The target is a cystatin domain-containing protein from Quercus lobata.

Target sequence: MSEEEQQKTEQLGGWVPIPNINDPHVKEIADFAVKEYNMEKQANLKLEGIIKGEKQIVDGVNYGLTLATKDEKGTNKKNKAVVWEKTLEKLSSFTEV

Starting antibody Fv, with heavy (HC) and light (LC) chains each numbered sequentially: VH: QVQLQESGPGLVAPSQSLSITCTVSGFSLSDANFNWVRQPPGKGLEWLGMIFPYDGTEYNSALKSRLSISKDNSKSQVFLKMNSLHTDDTARYYCARENNADLKYWGQGTTLTVSS VL: DIVLTQSPASLSASVGETVTITCRASGNVDDDLAWYQQKQGKSPQLLVYYLNRLADGVPSRFSGSGSGTQYSLKINSLQPEDFGSYYCQHTDYYPETFGGGTKLEIK

Predicted complex (target, then binder):
């Protein structure tokens, strides 16, 4: 996809790669997603890091993140999370892949 | 501006251990995921493992019992350690800075020869 | 583990020709595929990420495509500087793996 097509995709609300997945705000979104999942599922996943991510400009911003996590037994996992942010973050989905 | 440079022992005997250092400049270790990749002579690329800003690590499952990746933020250095070397571990070893799964910045690599 | 199978393993082509290199995944990689170029004696360089996005400074004669388990890198109007090896990579699963490589020789 050319640079021009990428800009058009972003303007039309398509998904585009996050320029810096280790930006402090993206880290905040990832931490929020794991925290909400742990509370909802009574789980104890620990965030190991952010593998990749995309964002979608809508009314607010959707973040689609692929996370490296570890459970309480030390098992490495990979999770996909979607977080919608307008004025507050909202976890839309969180799945093991 | 972003630069990575590997340094290591060059020649090591079988059964000994390897320690390779990746020195980073132009970027903070807390801002990026770092990967180790090796390439045996005349062969393709093999991913070894990675370290996250949170100090989490992931390893190539076939090699994980022999690998350790760590970092020192104050020295801007990432370390690869590998135990129980075999002649099959002879390769060029690279560190690479990852963002969003892409290995955009690579060091020049350092050659390790495992030989008696 | 996802296995990436590249074909052909090597090929020769003339300047000005168009070539296609393929990468077949043993499972769906969700368009999480990158392509790297490695010139002899040099470190790999990122060409394409997220399936079809060109890295900075990469000429538009390069393009990536595919879906599911079948992916391609196309090089239009080959130039002498395109000589080298090409690798696909996925990062969807651990271990992250590379394809076996394709050596492109310019006649």
């Amino acid at each position: 996809m050319s640079e021009e097509e990428q800009q058009k995709t972003e303007q039309l609300g398509g998904w585009v790669p996050i320029p810096n997945i280790n930006d402090p705000h993206v880290k905040e979104i990832a931490d929020f997603a794991v925290k909400e999942y742990n509370m909802e599922k009574q789980a104890n996943l620990k965030l190991e890091g952010i593998i990749k991510g995309e964002k979608q400009i809508v009314d607010g911003v959707n973040y689609g993140l692929t996370l490296a996590t570890k459970d309480e037994k030390g098992t490495n996992k990979k999770n996909k999370a979607v977080v919608w942010e307008k004025t507050l973050e909202k976890l839309s989905s969180f799945t093991e892949v | 501006q972003v630069q990575l440079q590997e340094s290591g022992p060059g020649l090591v005997a079988p059964s000994q251990s390897l320690s390779i250092t990746c020195t980073v400049s132009g970027f903070s270790l807390s801002d990026a995921n770092f990967n180790w990749v090796r390439q045996p002579p005349g062969k393709g690329l093999e991913w070894l493992g990675m370290i996250f800003p949170y100090d989490g690590t992931e390893y190539n499952s076939a090699l994980k019992s022999r690998l350790s990746i760590s970092k020192d933020n104050s020295k801007s250095q990432v370390f690869l350690k590998m135990n129980s070397l075999h002649t099959d571990d002879t390769a060029r070893y690279y560190c690479a800075r990852e963002n969003n799964a892409d290995l955009k910045y690579w060091g020049q690599g350092t050659t390790l020869t495992v030989s008696s | 583990d996802i296995v990436l199978t590249q074909s052909p393993a090597s090929l020769s082509a003339s300047v000005g020709e168009t070539v296609t290199i393929t990468c077949r995944a043993s499972g769906n990689v969700d368009d999480d595929l990158a392509w790297y170029q490695q010139k002899q004696g040099k470190s790999p360089q990122l060409l394409v990420y997220y399936l079809n996005r060109l890295a900075d400074g990469v000429p538009s004669r390069f393009s990536g495509s595919g879906s599911g388990t079948q992916y391609s890198l196309k090089i239009n109007s080959l130039q002498p500087e395109d000589f080298g090896s090409y690798y696909c990579q996925h990062t969807d699963y651990y271990p992250e793996t590379f394809g076996g490589g394709t050596k492109l020789e310019i006649k």

All structures and shifts in binding described here are computed predictions rather than measurements.

The first mutant changes HC phenylalanine 52 to leucine, LC aspartate 92 to tyrosine and LC tyrosine 93 to serine, and predicted binding is reduced. HC Phe52 lies against the target strand from Glu48 to Ile51 and against Ala68, whereas leucine reaches only Glu48. LC Asp92's salt bridges to target Lys52 and Lys78 also disappear, so either loss could matter. The starting design remains the current lead.

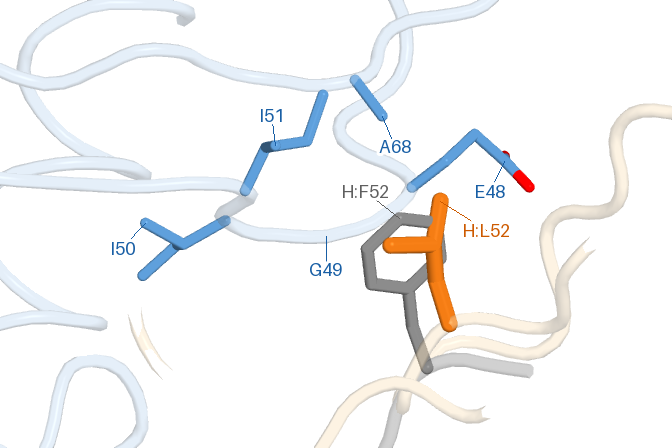
HC phenylalanine 52 (gray) to leucine (orange), with target Glu48 to Ile51 and Ala68 in blue. Each close-up shows one of several predicted models, with close polar atoms joined by dashes; a bond that most other predictions lack is treated as absent in the text.

Changing LC tyrosine 93 to glutamine and LC tyrosine 94 to tryptophan leaves predicted binding about the same. Tryptophan covers target Ile51 and Asn76 to Lys78, where tyrosine made little contact, but LC Asp92 loses its backbone hydrogen bond to Lys78. Neither change is kept.

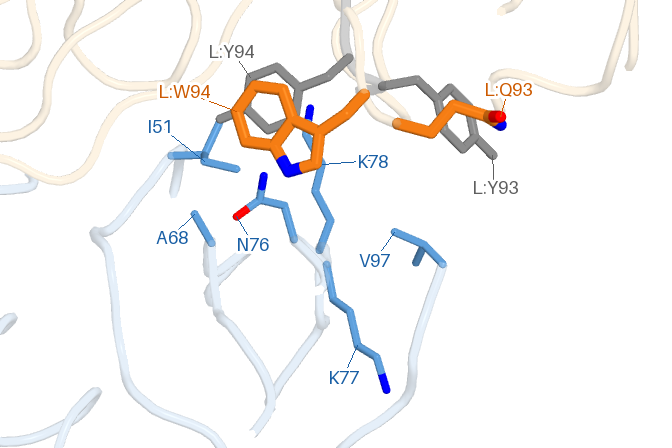
LC tyrosine 93 to glutamine and tyrosine 94 to tryptophan, near target Ile51 and Lys78.

A mutant with HC asparagine 33 to tryptophan and LC asparagine 52 to lysine greatly underperforms in silico and cannot be placed reliably on the target. HC Asn33 hydrogen-bonds to target Asn22 and the Ile50 backbone, while LC Asn52 has no lasting contact, so the bulky tryptophan is the likelier cause.

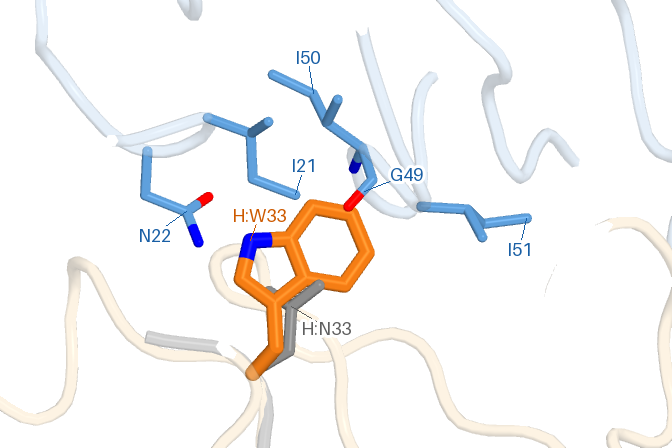
HC asparagine 33 to tryptophan, overlaid on the current lead's pose near target Asn22 and Ile50.

Together, HC alanine 32 to lysine, LC tyrosine 50 to arginine and LC leucine 54 to phenylalanine leave predicted binding essentially unchanged. LC Arg50 trades packing against target Pro17 and Glu54 for a Glu54 salt bridge, and LC Phe54 engages target Met1 and Ser2. HC Ala101 loses its backbone bond to target Ile51, perhaps offsetting these gains.

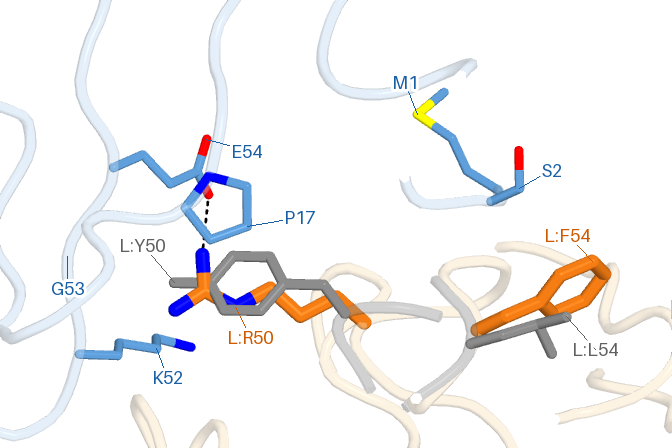
LC tyrosine 50 to arginine and leucine 54 to phenylalanine, with target Met1, Pro17 and Glu54.

With LC arginine 53 to tyrosine and LC aspartate 92 to threonine, the mutant roughly matches the current lead in silico. Tyrosine rests on target Met1 and Pro17, as arginine does. Threonine gives up the salt bridges to target Lys52 and Lys78, suggesting that they are dispensable or compensated.

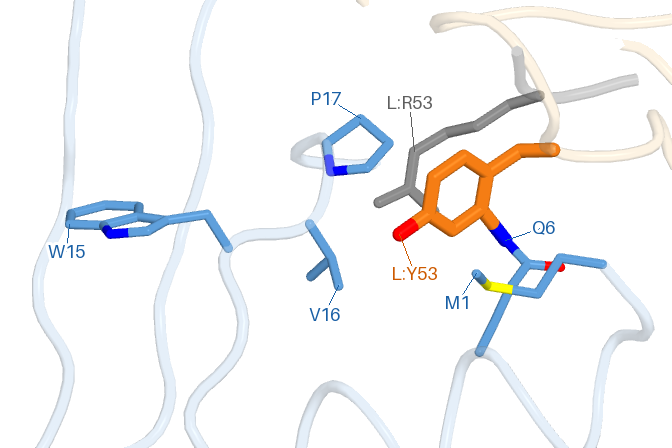
LC arginine 53 to tyrosine, beside target Met1 and Pro17.

Changing LC aspartate 32 to asparagine, LC tyrosine 49 to glycine and LC arginine 53 to threonine is predicted to diminish binding. LC Asn32 offers target Lys52 a hydrogen bond in place of a salt bridge, and LC Thr53 falls short of target Pro17. Either could contribute; LC position 49 makes no consistent contact before or after.

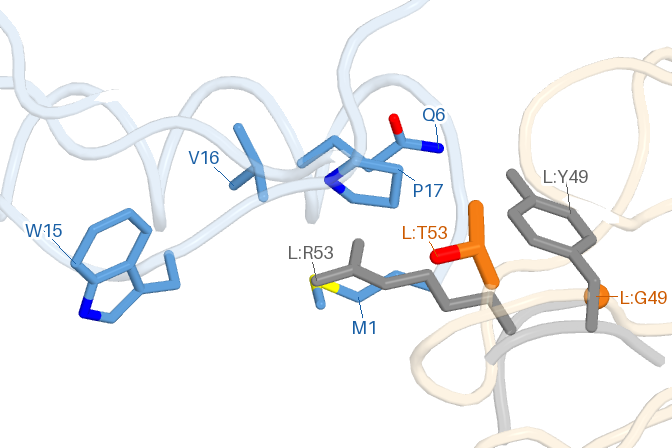
LC arginine 53 to threonine and tyrosine 49 to glycine, near target Met1 and Pro17.

Pairing HC tyrosine 54 to glycine with LC arginine 53 to tyrosine is predicted to boost binding greatly. HC Tyr54's packing against target Lys27 and Leu47 to Gly49 gives way to a bond between the HC Gly54 and target Glu48 backbones, and the HC Gly56 backbone also bonds to Glu48. Removing the ring plausibly lets the loop settle against the strand. LC Tyr53 adds contact with target Gln6, although its earlier appearance in a neutral mutant points toward glycine as the larger contributor. This mutant becomes the current lead.

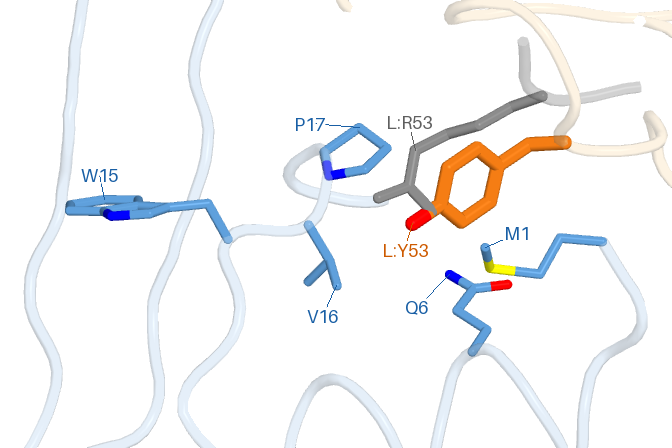
LC arginine 53 to tyrosine, with target Met1, Gln6 and Pro17.

A mutant combining HC phenylalanine 52 to tyrosine, HC glycine 56 to serine and LC tyrosine 94 to valine outperforms the current lead in silico. HC Tyr52 preserves the aromatic packing, while the HC Ser56 hydroxyl adds hydrogen bonds to target Glu48 and Asn76. HC Glu58 also gains a salt bridge to target Lys78. These polar contacts may outweigh the packing on target Ile51 lost with LC Tyr94. All three changes are carried forward.

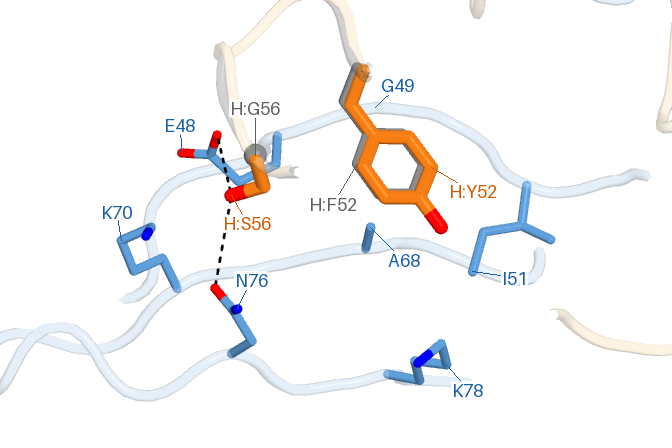
HC phenylalanine 52 to tyrosine and glycine 56 to serine, with target Glu48, Ile51 and Asn76.

With HC tyrosine 52 to arginine and HC asparagine 99 to glycine, predicted binding is sharply reduced, and no dependable binding orientation emerges. Arginine would bring charge to the nonpolar patch at target Ile51 and Ala68, and glycine removes the amide that bonds to the backbone of target Pro19 and Ile21. Either could be responsible.

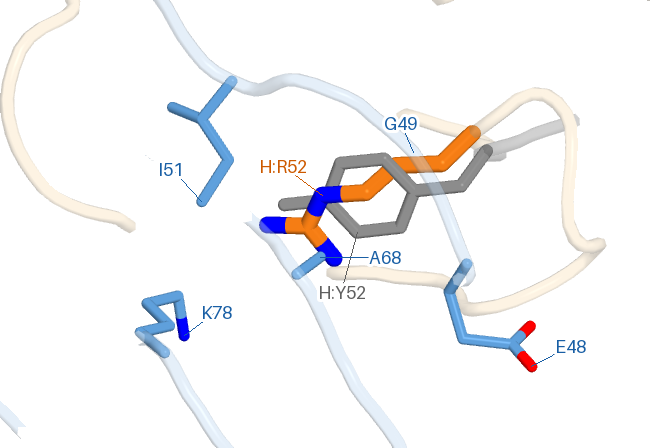
HC tyrosine 52 to arginine, overlaid on the current lead's pose near target Glu48, Ile51 and Ala68.

The mutant carrying HC tyrosine 52 to leucine and LC tyrosine 93 to serine underperforms in silico. Leucine retains target Gly49 and Ala68 but loses Glu48 and Ile51, and HC Asn99 loses its bond to target Ile21. Since LC Tyr93 only grazes the target, the missing HC ring is the more plausible explanation.

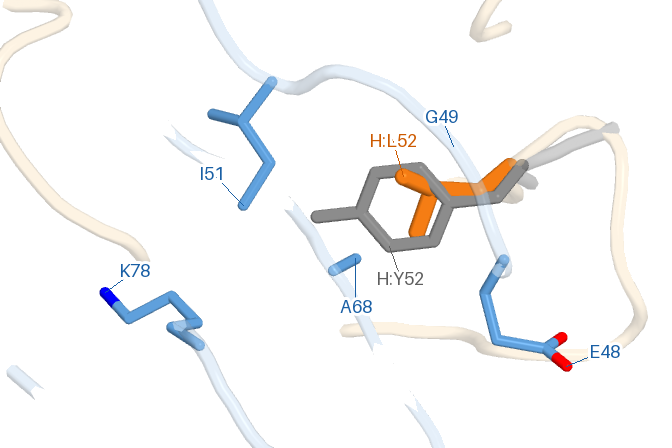
HC tyrosine 52 to leucine, with target Glu48, Gly49, Ile51 and Ala68.

Changing HC aspartate 55 to asparagine and LC aspartate 92 to asparagine has little effect on predicted binding. HC position 55 merely brushes target Glu48 in either form. LC Asn92 forfeits a salt bridge and a backbone hydrogen bond to target Lys52, again suggesting that this acid is optional.

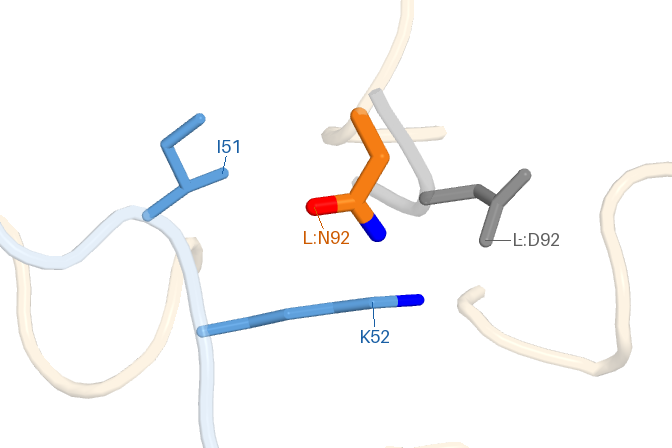
LC aspartate 92 to asparagine, beside target Ile51 and Lys52.

Combining HC tyrosine 52 to arginine, HC asparagine 99 to serine and HC asparagine 100 to phenylalanine is predicted to diminish binding severely, leaving the complex's geometry uncertain. Besides the HC Tyr52 ring, the mutant removes both amides that grip the target backbone, at Pro19 and Ile21 for HC Asn99 and at Ile18 and Gly53 for HC Asn100. Their separate contributions are unresolved.

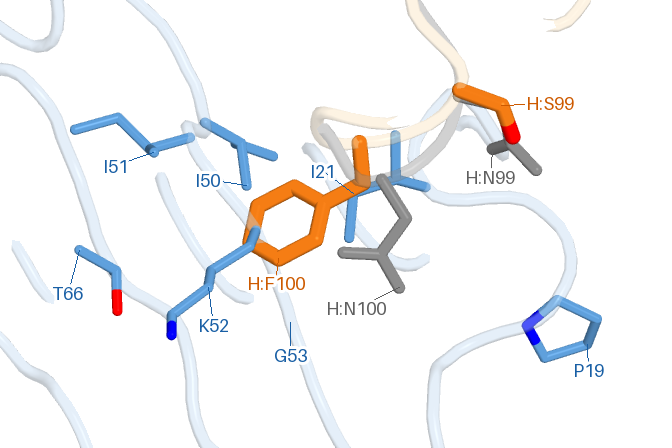
HC asparagine 99 to serine and asparagine 100 to phenylalanine, overlaid on the current lead's pose near target Pro19, Ile21 and Gly53.

With LC aspartate 32 to glutamate and LC valine 94 to glutamine, predicted binding holds about steady. The longer acid keeps the salt bridge to target Lys52 and remains near the like charge of target Glu54. Glutamine finds no lasting partner, and the current lead stands.

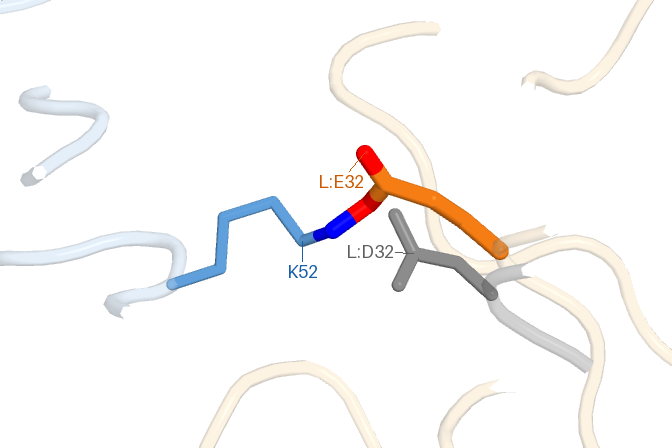
LC aspartate 32 to glutamate, beside target Lys52.

A mutant with HC tyrosine 52 to leucine, HC glycine 54 to tyrosine and HC aspartate 102 to serine underperforms by a wide margin in silico. Leucine packs only against target Glu48. HC Tyr54 bonds to target Lys27, but the backbone bonds from HC positions 54 and 56 to Glu48 vanish, probably compounding the lost packing. HC position 102 has no stable contact either way.

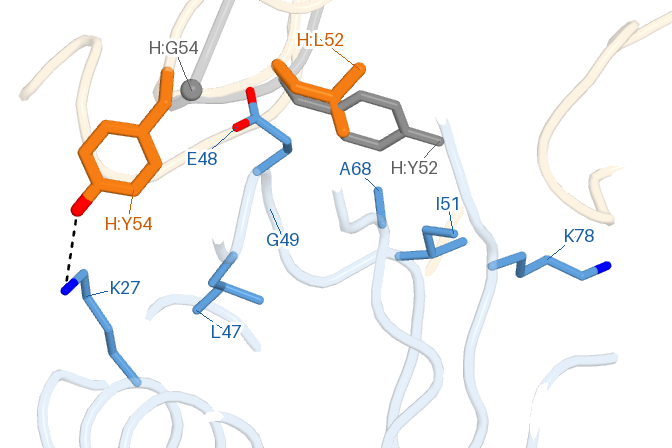
HC tyrosine 52 to leucine and glycine 54 to tyrosine, with target Lys27, Glu48 and Ile51.

Changing HC serine 56 to threonine and LC tyrosine 93 to phenylalanine leaves predicted binding much as it is. Threonine keeps a hydroxyl and the bonds to target Glu48, exchanging target Asn76 for Lys70 as a partner. Phenylalanine makes no persistent contact, and neither change is adopted.

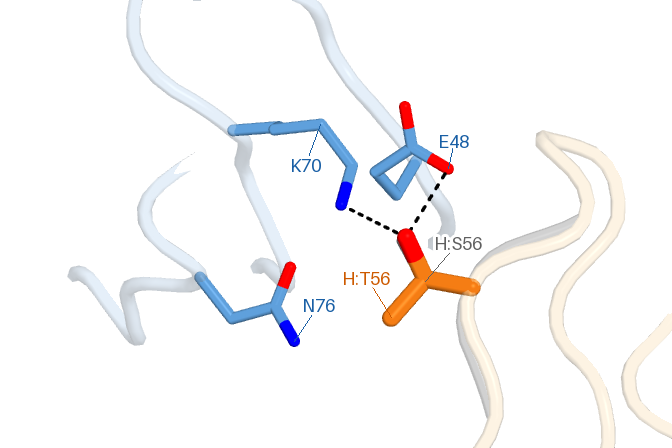
HC serine 56 to threonine, with target Glu48, Lys70 and Asn76.

With HC glycine 54 to phenylalanine, LC tyrosine 93 to phenylalanine and LC valine 94 to threonine, predicted binding is greatly reduced. The antibody shifts, and HC positions 54 and 56 again lose their backbone bonds to target Glu48, consistent with a ring displacing the loop. New hydrogen bonds from LC Thr94 to target Lys78 do not make up the difference.

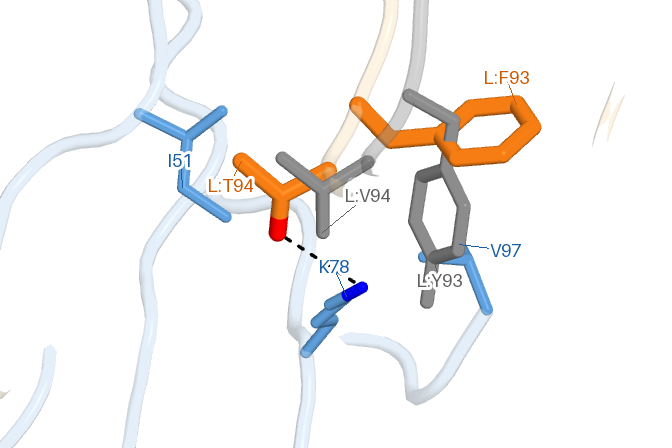
LC valine 94 to threonine and tyrosine 93 to phenylalanine, with target Ile51, Lys78 and Val97.

The best design overall carries HC Tyr52, Gly54 and Ser56 with LC Tyr53 and Val94. It far outperforms the starting antibody in silico, with a confidently modelled interface.

Final sequence: VH: QVQLQESGPGLVAPSQSLSITCTVSGFSLSDANFNWVRQPPGKGLEWLGMIYPGDSTEYNSALKSRLSISKDNSKSQVFLKMNSLHTDDTARYYCARENNADLKYWGQGTTLTVSS VL: DIVLTQSPASLSASVGETVTITCRASGNVDDDLAWYQQKQGKSPQLLVYYLNYLADGVPSRFSGSGSGTQYSLKINSLQPEDFGSYYCQHTDYVPETFGGGTKLEIK

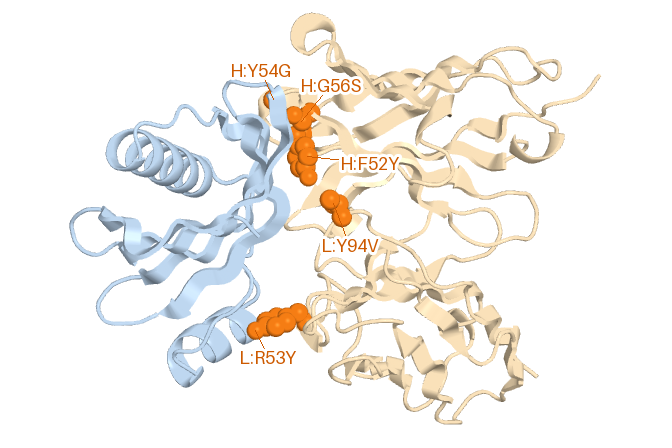
The final complex, with the target pale blue, the antibody pale orange and side chains that differ from the start as orange spheres.

The predictions favor a binder that closely follows the target strand from Glu48 to Ile51, with an aromatic ring at HC 52, glycine at HC 54 and a small hydroxyl side chain at HC 56. They also favor keeping HC Asn33, Asn99 and Asn100 to bond to the target backbone, and an acid at LC 32 opposite target Lys52. LC Tyr50 and Tyr53 cover target Pro17, while LC positions 92 to 94 appear comparatively tolerant. Because the changes come in groups, these preferences are inferences. On that basis, the predictions argue against leucine or arginine at HC 52, rings at HC 54, and bulky replacements for the backbone-binding asparagines.